Side-chain changes in a minibinder against a carrier domain-containing protein

The target is a carrier domain-containing protein from Antrihabitans stalactiti.

Target sequence: MSKGPHMNDAIVTTTRAWTIEDVRAAAAHSLGLVSWTETSDDENLLEYGMDSLRMMRLAGAMRAGGYDIPLRQLAKNPTINGWYRLLSEQADTKARSL

Starting binder sequence: SIRETKRKLIRLLTEAASRLSRGERVSPEALREIAEELEKVSPSNSRAFRRIASRYLAAGGGGPEARRARRRLLGAAEYIAMVLILDLQ

Computed backbone of the complex, before any changes:
């Protein structure tokens, strides 16, 4: 289960589920942006500088957060909403396995 | 077939990226062909590619804006080629 900022200190057996804001922050970081709040969550991030290296970095950030999303799936629809949907689908499965 | 379209796109995008890396121009006709083929497999990526290509063509030959537009088009071509390669695996 997900909790706010306090979970970093308390979590020993579970990871916090990412929110849409976490996806926005990860996307912004991979693109070298301060924040993502200036564009729609449905924008194709290719127009905003997404490339292969940045996508691999994004996948790594998701893996560190407990999500193992194949690069193929992330790259197919490079949008905040598309990525959030993939994470949401996997969160149900991964949270149960550990 | 969709697989043949993806293979053609990989070839076209790889050639465009190669020319851009060498500082050579990519013609409007080549970019149009890429966008048309790309529409068949990813309308969203085709739209993004057309906008990036349009900026490249509008920026002209030299200066900082032209170099930025070239780098952006190069990155887009490489990214889309990567996506297509992964799709064929």
């Amino acid at each position: 289960m997900s909790k706010g900022p306090h979970m970093n200190d308390a979590i020993v057996t579970t990871t916090r589920a990412w929110t849409i804001e976490d996806v926005r922050a990860a996307a912004a970081h991979s693109l070298g942006l301060v924040s993502w709040t200036e564009t729609s969550d449905d924008e194709n991030l290719l127009e905003y500088g997404m490339d292969s290296l940045r996508m691999m970095r994004l996948a790594g950030a998701m893996r560190a957060g407990g999500y193992d999303i194949p690069l193929r799936q992330l790259a197919k629809n490079p949008t905040i909403n598309g990525w959030y949907r993939l994470l949401s689908e996997q969160a149900d499965t991964k949270a149960r396995s550990l | 077939s969709i697989r043949e379209t993806k293979r053609k796109l990989i070839r076209l995008l790889t050639e465009a990226a190669s020319r851009l890396s060498r500082g050579e121009r990519v013609s409007p006709e080549a970019l149009r062909e890429i966008a048309e083929e790309l529409e068949k497999v990813s309308p969203s990526n085709s739209r993004a590619f057309r906008r990036i290509a349009s900026r490249y063509l509008a920026a002209g030959g030299g200066g900082p804006e032209a170099r930025r537009a070239r780098r952006r088009l190069l990155g887009a071509a490489e990214y889309i080629a990567m996506v297509l390669i992964l799709d064929l695996q």

Every structure and binding outcome described here is computed rather than measured.

(1) The starting binder is the first template. Its third helix receives A to Y at position 48 and I to R at position 52. A48 rests against target L46 and E47, while I52 grazes L46. As a result of these changes, predicted affinity decreases sharply. No reliable bound arrangement emerges, perhaps because the larger side chains crowd the interface, and the template is kept.

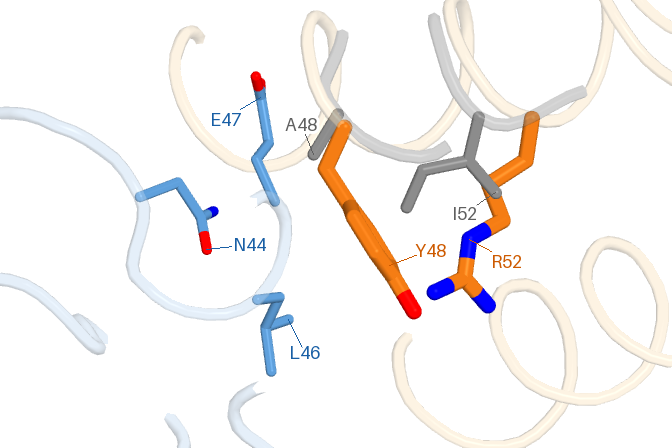
A to Y at position 48 and I to R at position 52 near target N44, L46 and E47, with old side chains gray, new ones orange and target residues blue. The close-ups each come from a single predicted structure, whose polar contacts are dashed; the description keeps to bonds found in a majority of the models.

(2) This mutant has Y to V at position 79, in the fourth helix. Y79 contacts target L46, D51, M55, A75 and P78 and hydrogen-bonds to the A75 backbone. In terms of predicted binding, the change is a large improvement, and the mutant becomes the template. Valine gives up P78 and the hydrogen bond but adds target S52, while binder I52 settles against target E47. A compact nonpolar side chain probably lets the helices seat better.

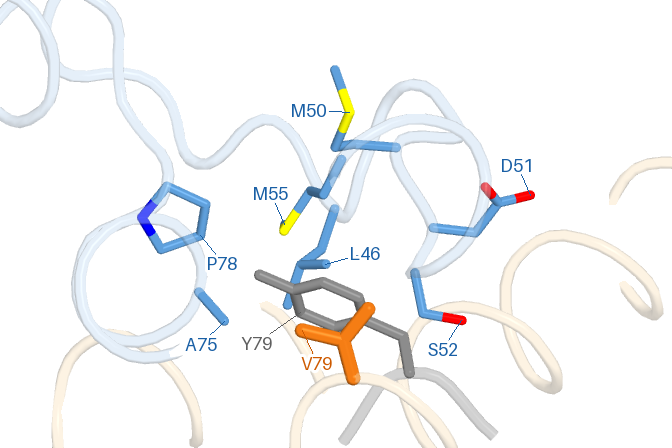
Y to V at position 79, with target L46, M50, D51, S52, M55, A75 and P78.

(3) The fourth helix receives G to Q at position 75 and L to E at position 86. G75 scarcely reaches target D51, and L86 lies against target R72. Introduced into this binder, the pair is a predicted setback and is dropped. Q75 hydrogen-bonds to D51 and E86 keeps the arginine contact, but binder R72 loses its hold on target E47 and Y48, and binder A76 leaves target L46. These losses may outweigh the new bond.

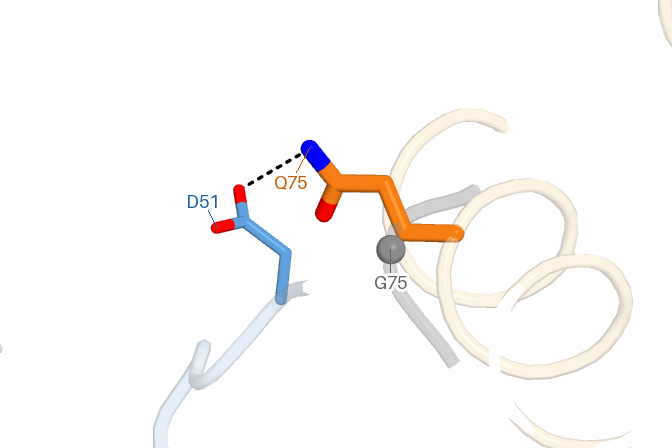
G to Q at position 75, with target D51.

(4) The changes are V to P at position 26 and S to M at position 44. V26, in a loop, has no lasting target contact, and S44, in the third helix, brushes target N44. The pair seems to enhance modelled affinity, giving a new template. M44 reaches target N77 and P78, while P26 stays off the interface. Added packing or a stiffer loop could be responsible, but neither change is isolated here.

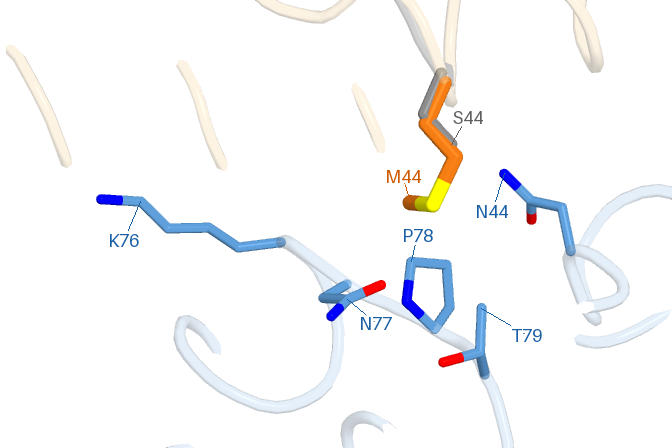
S to M at position 44, with target N44, K76, N77, P78 and T79.

(5) This mutant has A to I at position 81, a fourth-helix site without steady target contact. As a result of the change, predicted affinity holds, and the template stays. Binder N45 gains a hydrogen bond to the target A75 backbone and binder I80 loses target L46. Isoleucine itself remains clear of the target, which probably explains its tolerance.

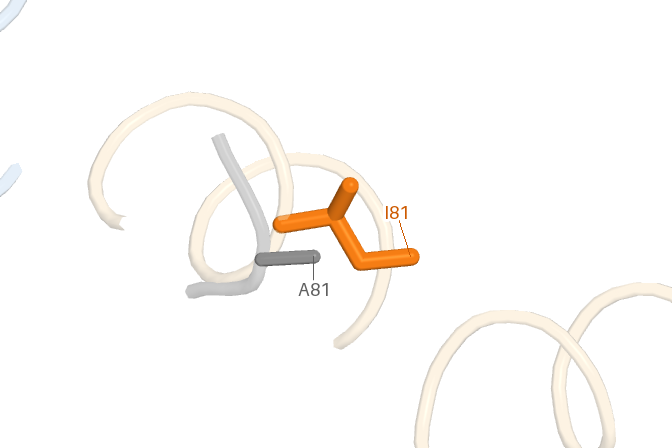
A to I at position 81, with no target residue near enough to draw.

(6) The changes are A to G at position 48 and V to R at position 79. A48 touches target N44 and E47, and V79 sits among target L46, D51, S52, M55 and A75. In terms of predicted binding, the pair is a large step backward and is discarded. The mutant has no dependable docked structure. Glycine may loosen the helix, and arginine may fit poorly into the snug valine site.

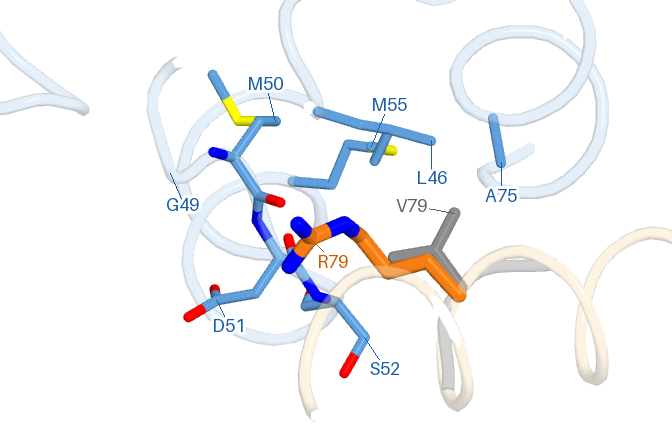
V to R at position 79, overlaid on the template's pose, with target L46, G49, M50, D51, S52, M55 and A75.

(7) The fourth helix receives R to S at position 72 and M to R at position 82. Binder R72 hydrogen-bonds to the target E47 backbone and lies over Y48 and G49, while M82 contacts target L71. Introduced together, the changes are a setback for predicted binding and are not kept. R82 still meets L71, but S72 only skims G49, and binder A76 loses target L46. Serine may be too small to cover this surface, though the new charge at 82 could also contribute.

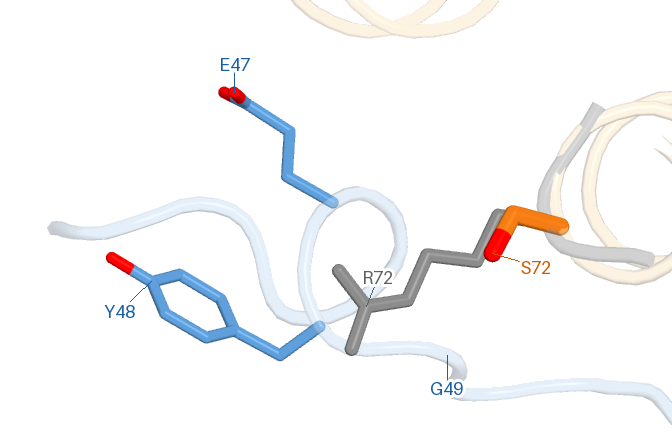
R to S at position 72, with target E47, Y48 and G49.

(8) This mutant has I to V at position 52 and A to K at position 76. Both original residues contact target L46, and I52 also meets target E47. The pair seems to diminish computed affinity greatly, so the template stands. No convincing complex is obtained. Shortening one side chain while putting a long, charged one opposite it plausibly spoils the nonpolar packing around L46.

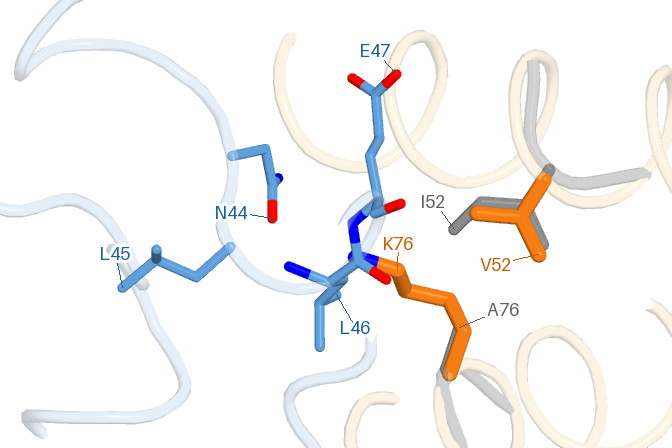
A to K at position 76 and I to V at position 52, overlaid on the template's pose, with target N44, L45, L46 and E47.

(9) The change is D to R at position 87, near the end of the fourth helix, where aspartate forms salt bridges with target R72 and K76. As a result, predicted affinity decreases, and aspartate is retained. R87 finds no stable partner. The likely cost is the lost attraction to this positively charged patch.

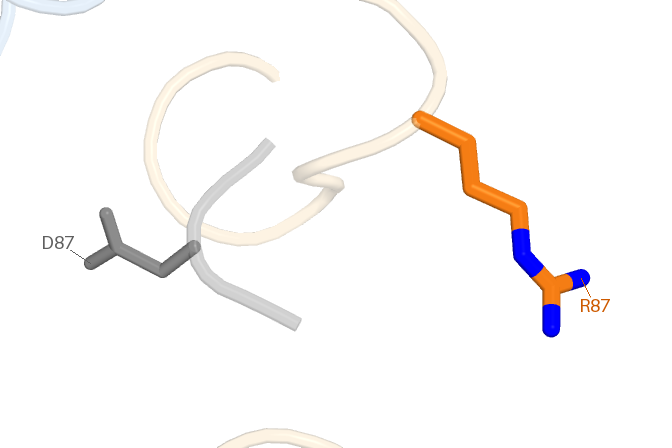
D to R at position 87, with the old binder overlaid on the new pose and no target residue near enough to draw.

(10) This mutant has L to Q at position 86, where leucine leans on target R72. In terms of predicted binding, it is neither a gain nor a loss, and the template is unchanged. Glutamine keeps the contact, although binder D87 loses its bridge to target K76. Packing against the arginine apparently does not require a hydrophobic residue.

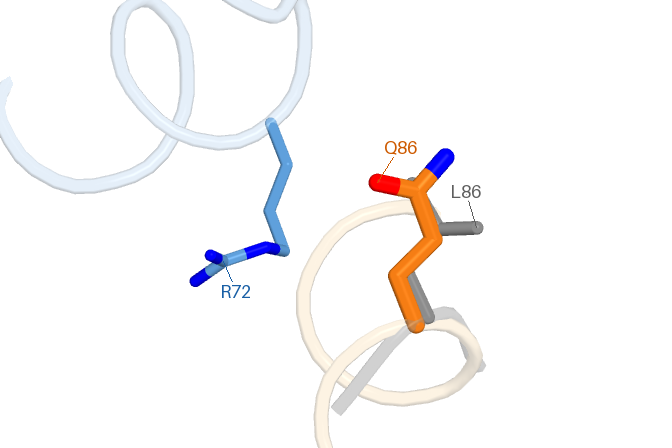
L to Q at position 86, with target R72.

(11) The changes are N to Q at position 45, in the third helix, and I to T at position 80, in the fourth. N45 hydrogen-bonds to target N44, and I80 touches target L46. Introduced into this binder, the pair is neutral for predicted binding and is not adopted. Q45 bonds instead to the target K76 backbone, while T80 loses steady contact. Either the original contacts matter little or the effects cancel.

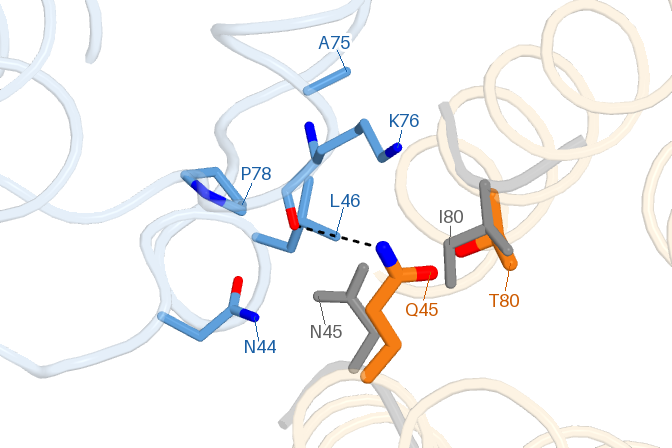
N to Q at position 45 and I to T at position 80, with target N44, L46, A75, K76 and P78.

(12) This mutant has N to S at position 45 and R to I at position 72. N45 bonds to target N44, while binder R72 bonds to the target E47 backbone and covers Y48 and G49. The pair seems to enhance predicted affinity and is carried into the template. S45 makes no lasting contact, and I72 lies against E47 and G49. Nonpolar coverage may serve as well as or better than the hydrogen bonds, though the credit cannot be divided.

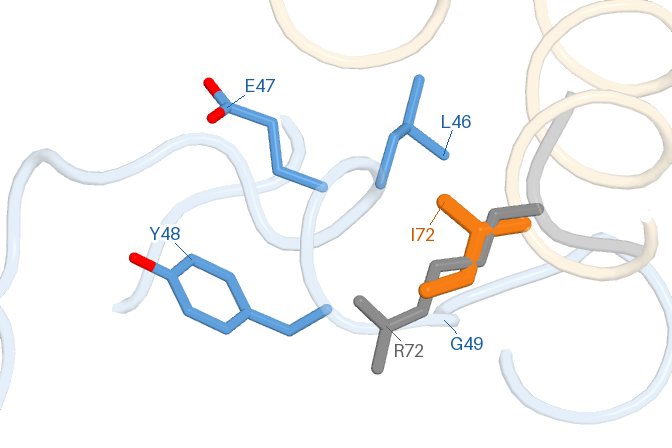
R to I at position 72, with target L46, E47, Y48 and G49.

(13) D to R at position 87 is made in the new template, where aspartate pairs with target K76. As a result of this change, computed affinity decreases, and D87 stays. The arginine lies close to K76, so repulsion probably replaces attraction.

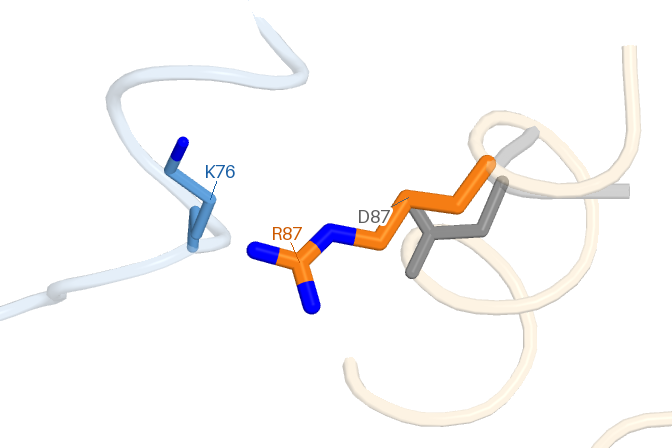
D to R at position 87, with target K76.

(14) The change is M to S at position 44, where methionine rests on target N77. In terms of predicted binding, this reversion is neither a gain nor a loss, and methionine is kept. Serine has no steady contact, suggesting that M44 adds little here and casting doubt on its part in the gain of mutant 4.

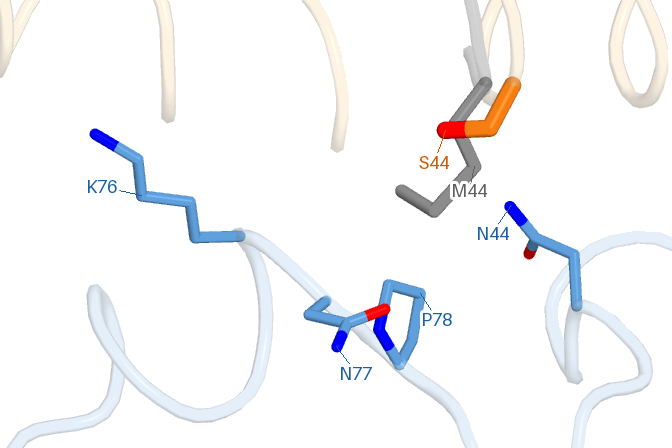
M to S at position 44, with target N44, K76, N77 and P78.

(15) The changes are R to L at position 51, in the third helix, and D to S at position 87. R51 forms salt bridges with target E43 and E47, and D87 with target K76. Introduced together, they are a severe setback for predicted binding and are dropped. No trustworthy binding mode is found. Removing complementary charges from both helices is the likely cause, although the share due to R51 is unknown.

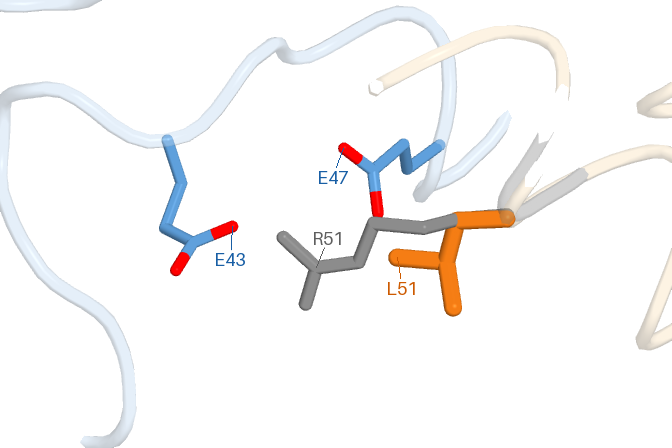
R to L at position 51, overlaid on the template's pose, with target E43 and E47.

(16) This mutant has M to W at position 44 and I to L at position 72. M44 contacts target N77, and I72 contacts target E47 and G49. The pair seems to leave modelled affinity intact, and the template remains. W44 spreads over target N44, P78 and T79, while L72 keeps only G49. Position 44 appears indifferent to size, and leucine may be an adequate substitute at 72.

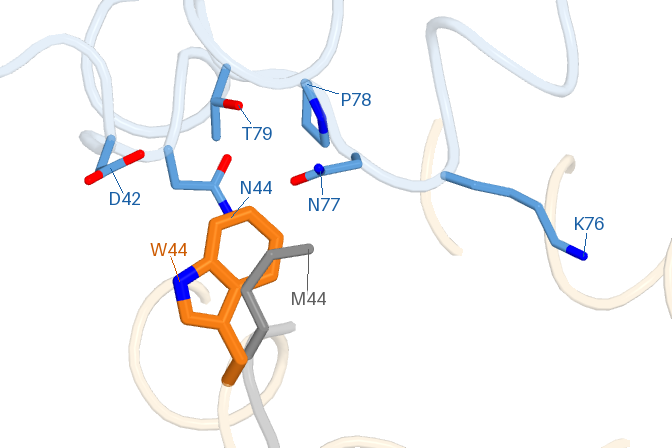
M to W at position 44, with target D42, N44, K76, N77, P78 and T79.

(17) V to R at position 79 is made alone, replacing the valine nestled among target L46, D51, S52, M55 and A75. As a result, predicted affinity decreases steeply, and valine is retained. No credible bound structure appears. Despite the nearby D51, the site seems too tight and nonpolar for arginine, which could by itself account for mutant 6.

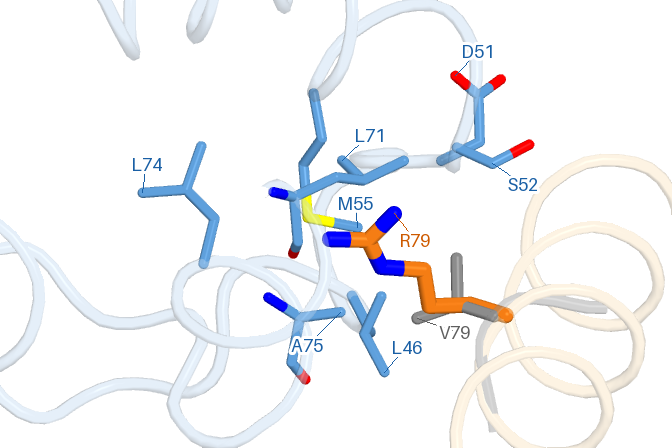
V to R at position 79, overlaid on the template's pose, with target L46, D51, S52, M55, L71, L74 and A75.

(18) The changes are V to I at position 79 and D to N at position 87. V79 occupies the site between target L46, M55 and A75, and D87 pairs with target K76. In terms of predicted binding, the pair is a step backward and is not kept. I79 loses A75, N87 has no steady partner, and binder V83 parts from K76. The missing charge could explain the decline, so isoleucine is not necessarily at fault.

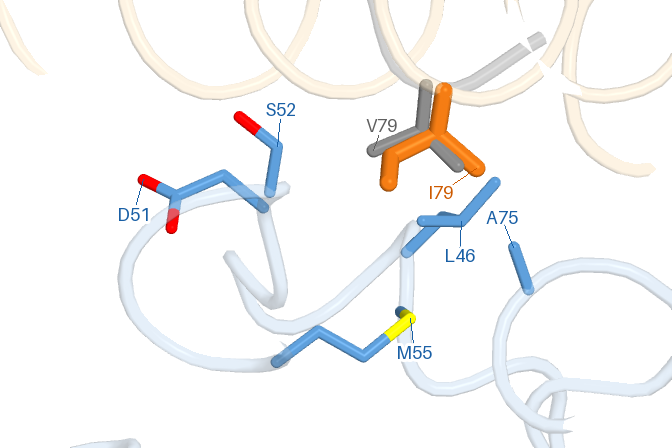
V to I at position 79, with target L46, D51, S52, M55 and A75.

The best design overall is mutant 12, which carries P26, M44, S45, I72 and V79 and is predicted to bind far better than the starting binder.

Final binder sequence: SIRETKRKLIRLLTEAASRLSRGERPSPEALREIAEELEKVSPMSSRAFRRIASRYLAAGGGGPEARRARRILLGAAEVIAMVLILDLQ

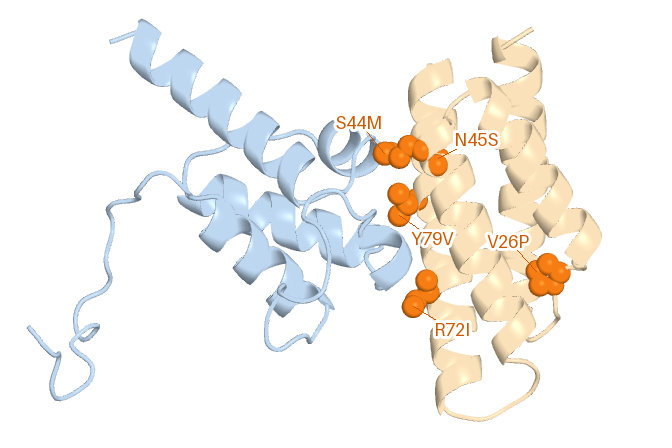
The final complex, with the target pale blue, the binder pale orange and side chains that differ from the start shown as orange spheres.

Against this target, the predictions favor a compact nonpolar residue at binder position 79, among target L46, D51, S52, M55 and A75. Valine serves best of those tried, tyrosine much less well, and arginine should be avoided. Binder I52, A76 and I80 pack around target L46, with A48 nearby, and paired changes that put bulk or charge at 48, 52 or 76 fare badly. Isoleucine or leucine appears to suit binder position 72, over target G49, while binder M82 and V83 cover target L71, A75 and K76.

The predictions also favor complementary charges on either side of this core. Binder R51 and R55 face target E47, with R51 also reaching E43, and binder D87 faces target K76. An acidic residue is preferred at 87, and a positive charge there should be avoided. Binder positions 44, 45, 81 and 86 appear more permissive, and extra contacts or hydrogen bonds alone do not ensure better predicted binding.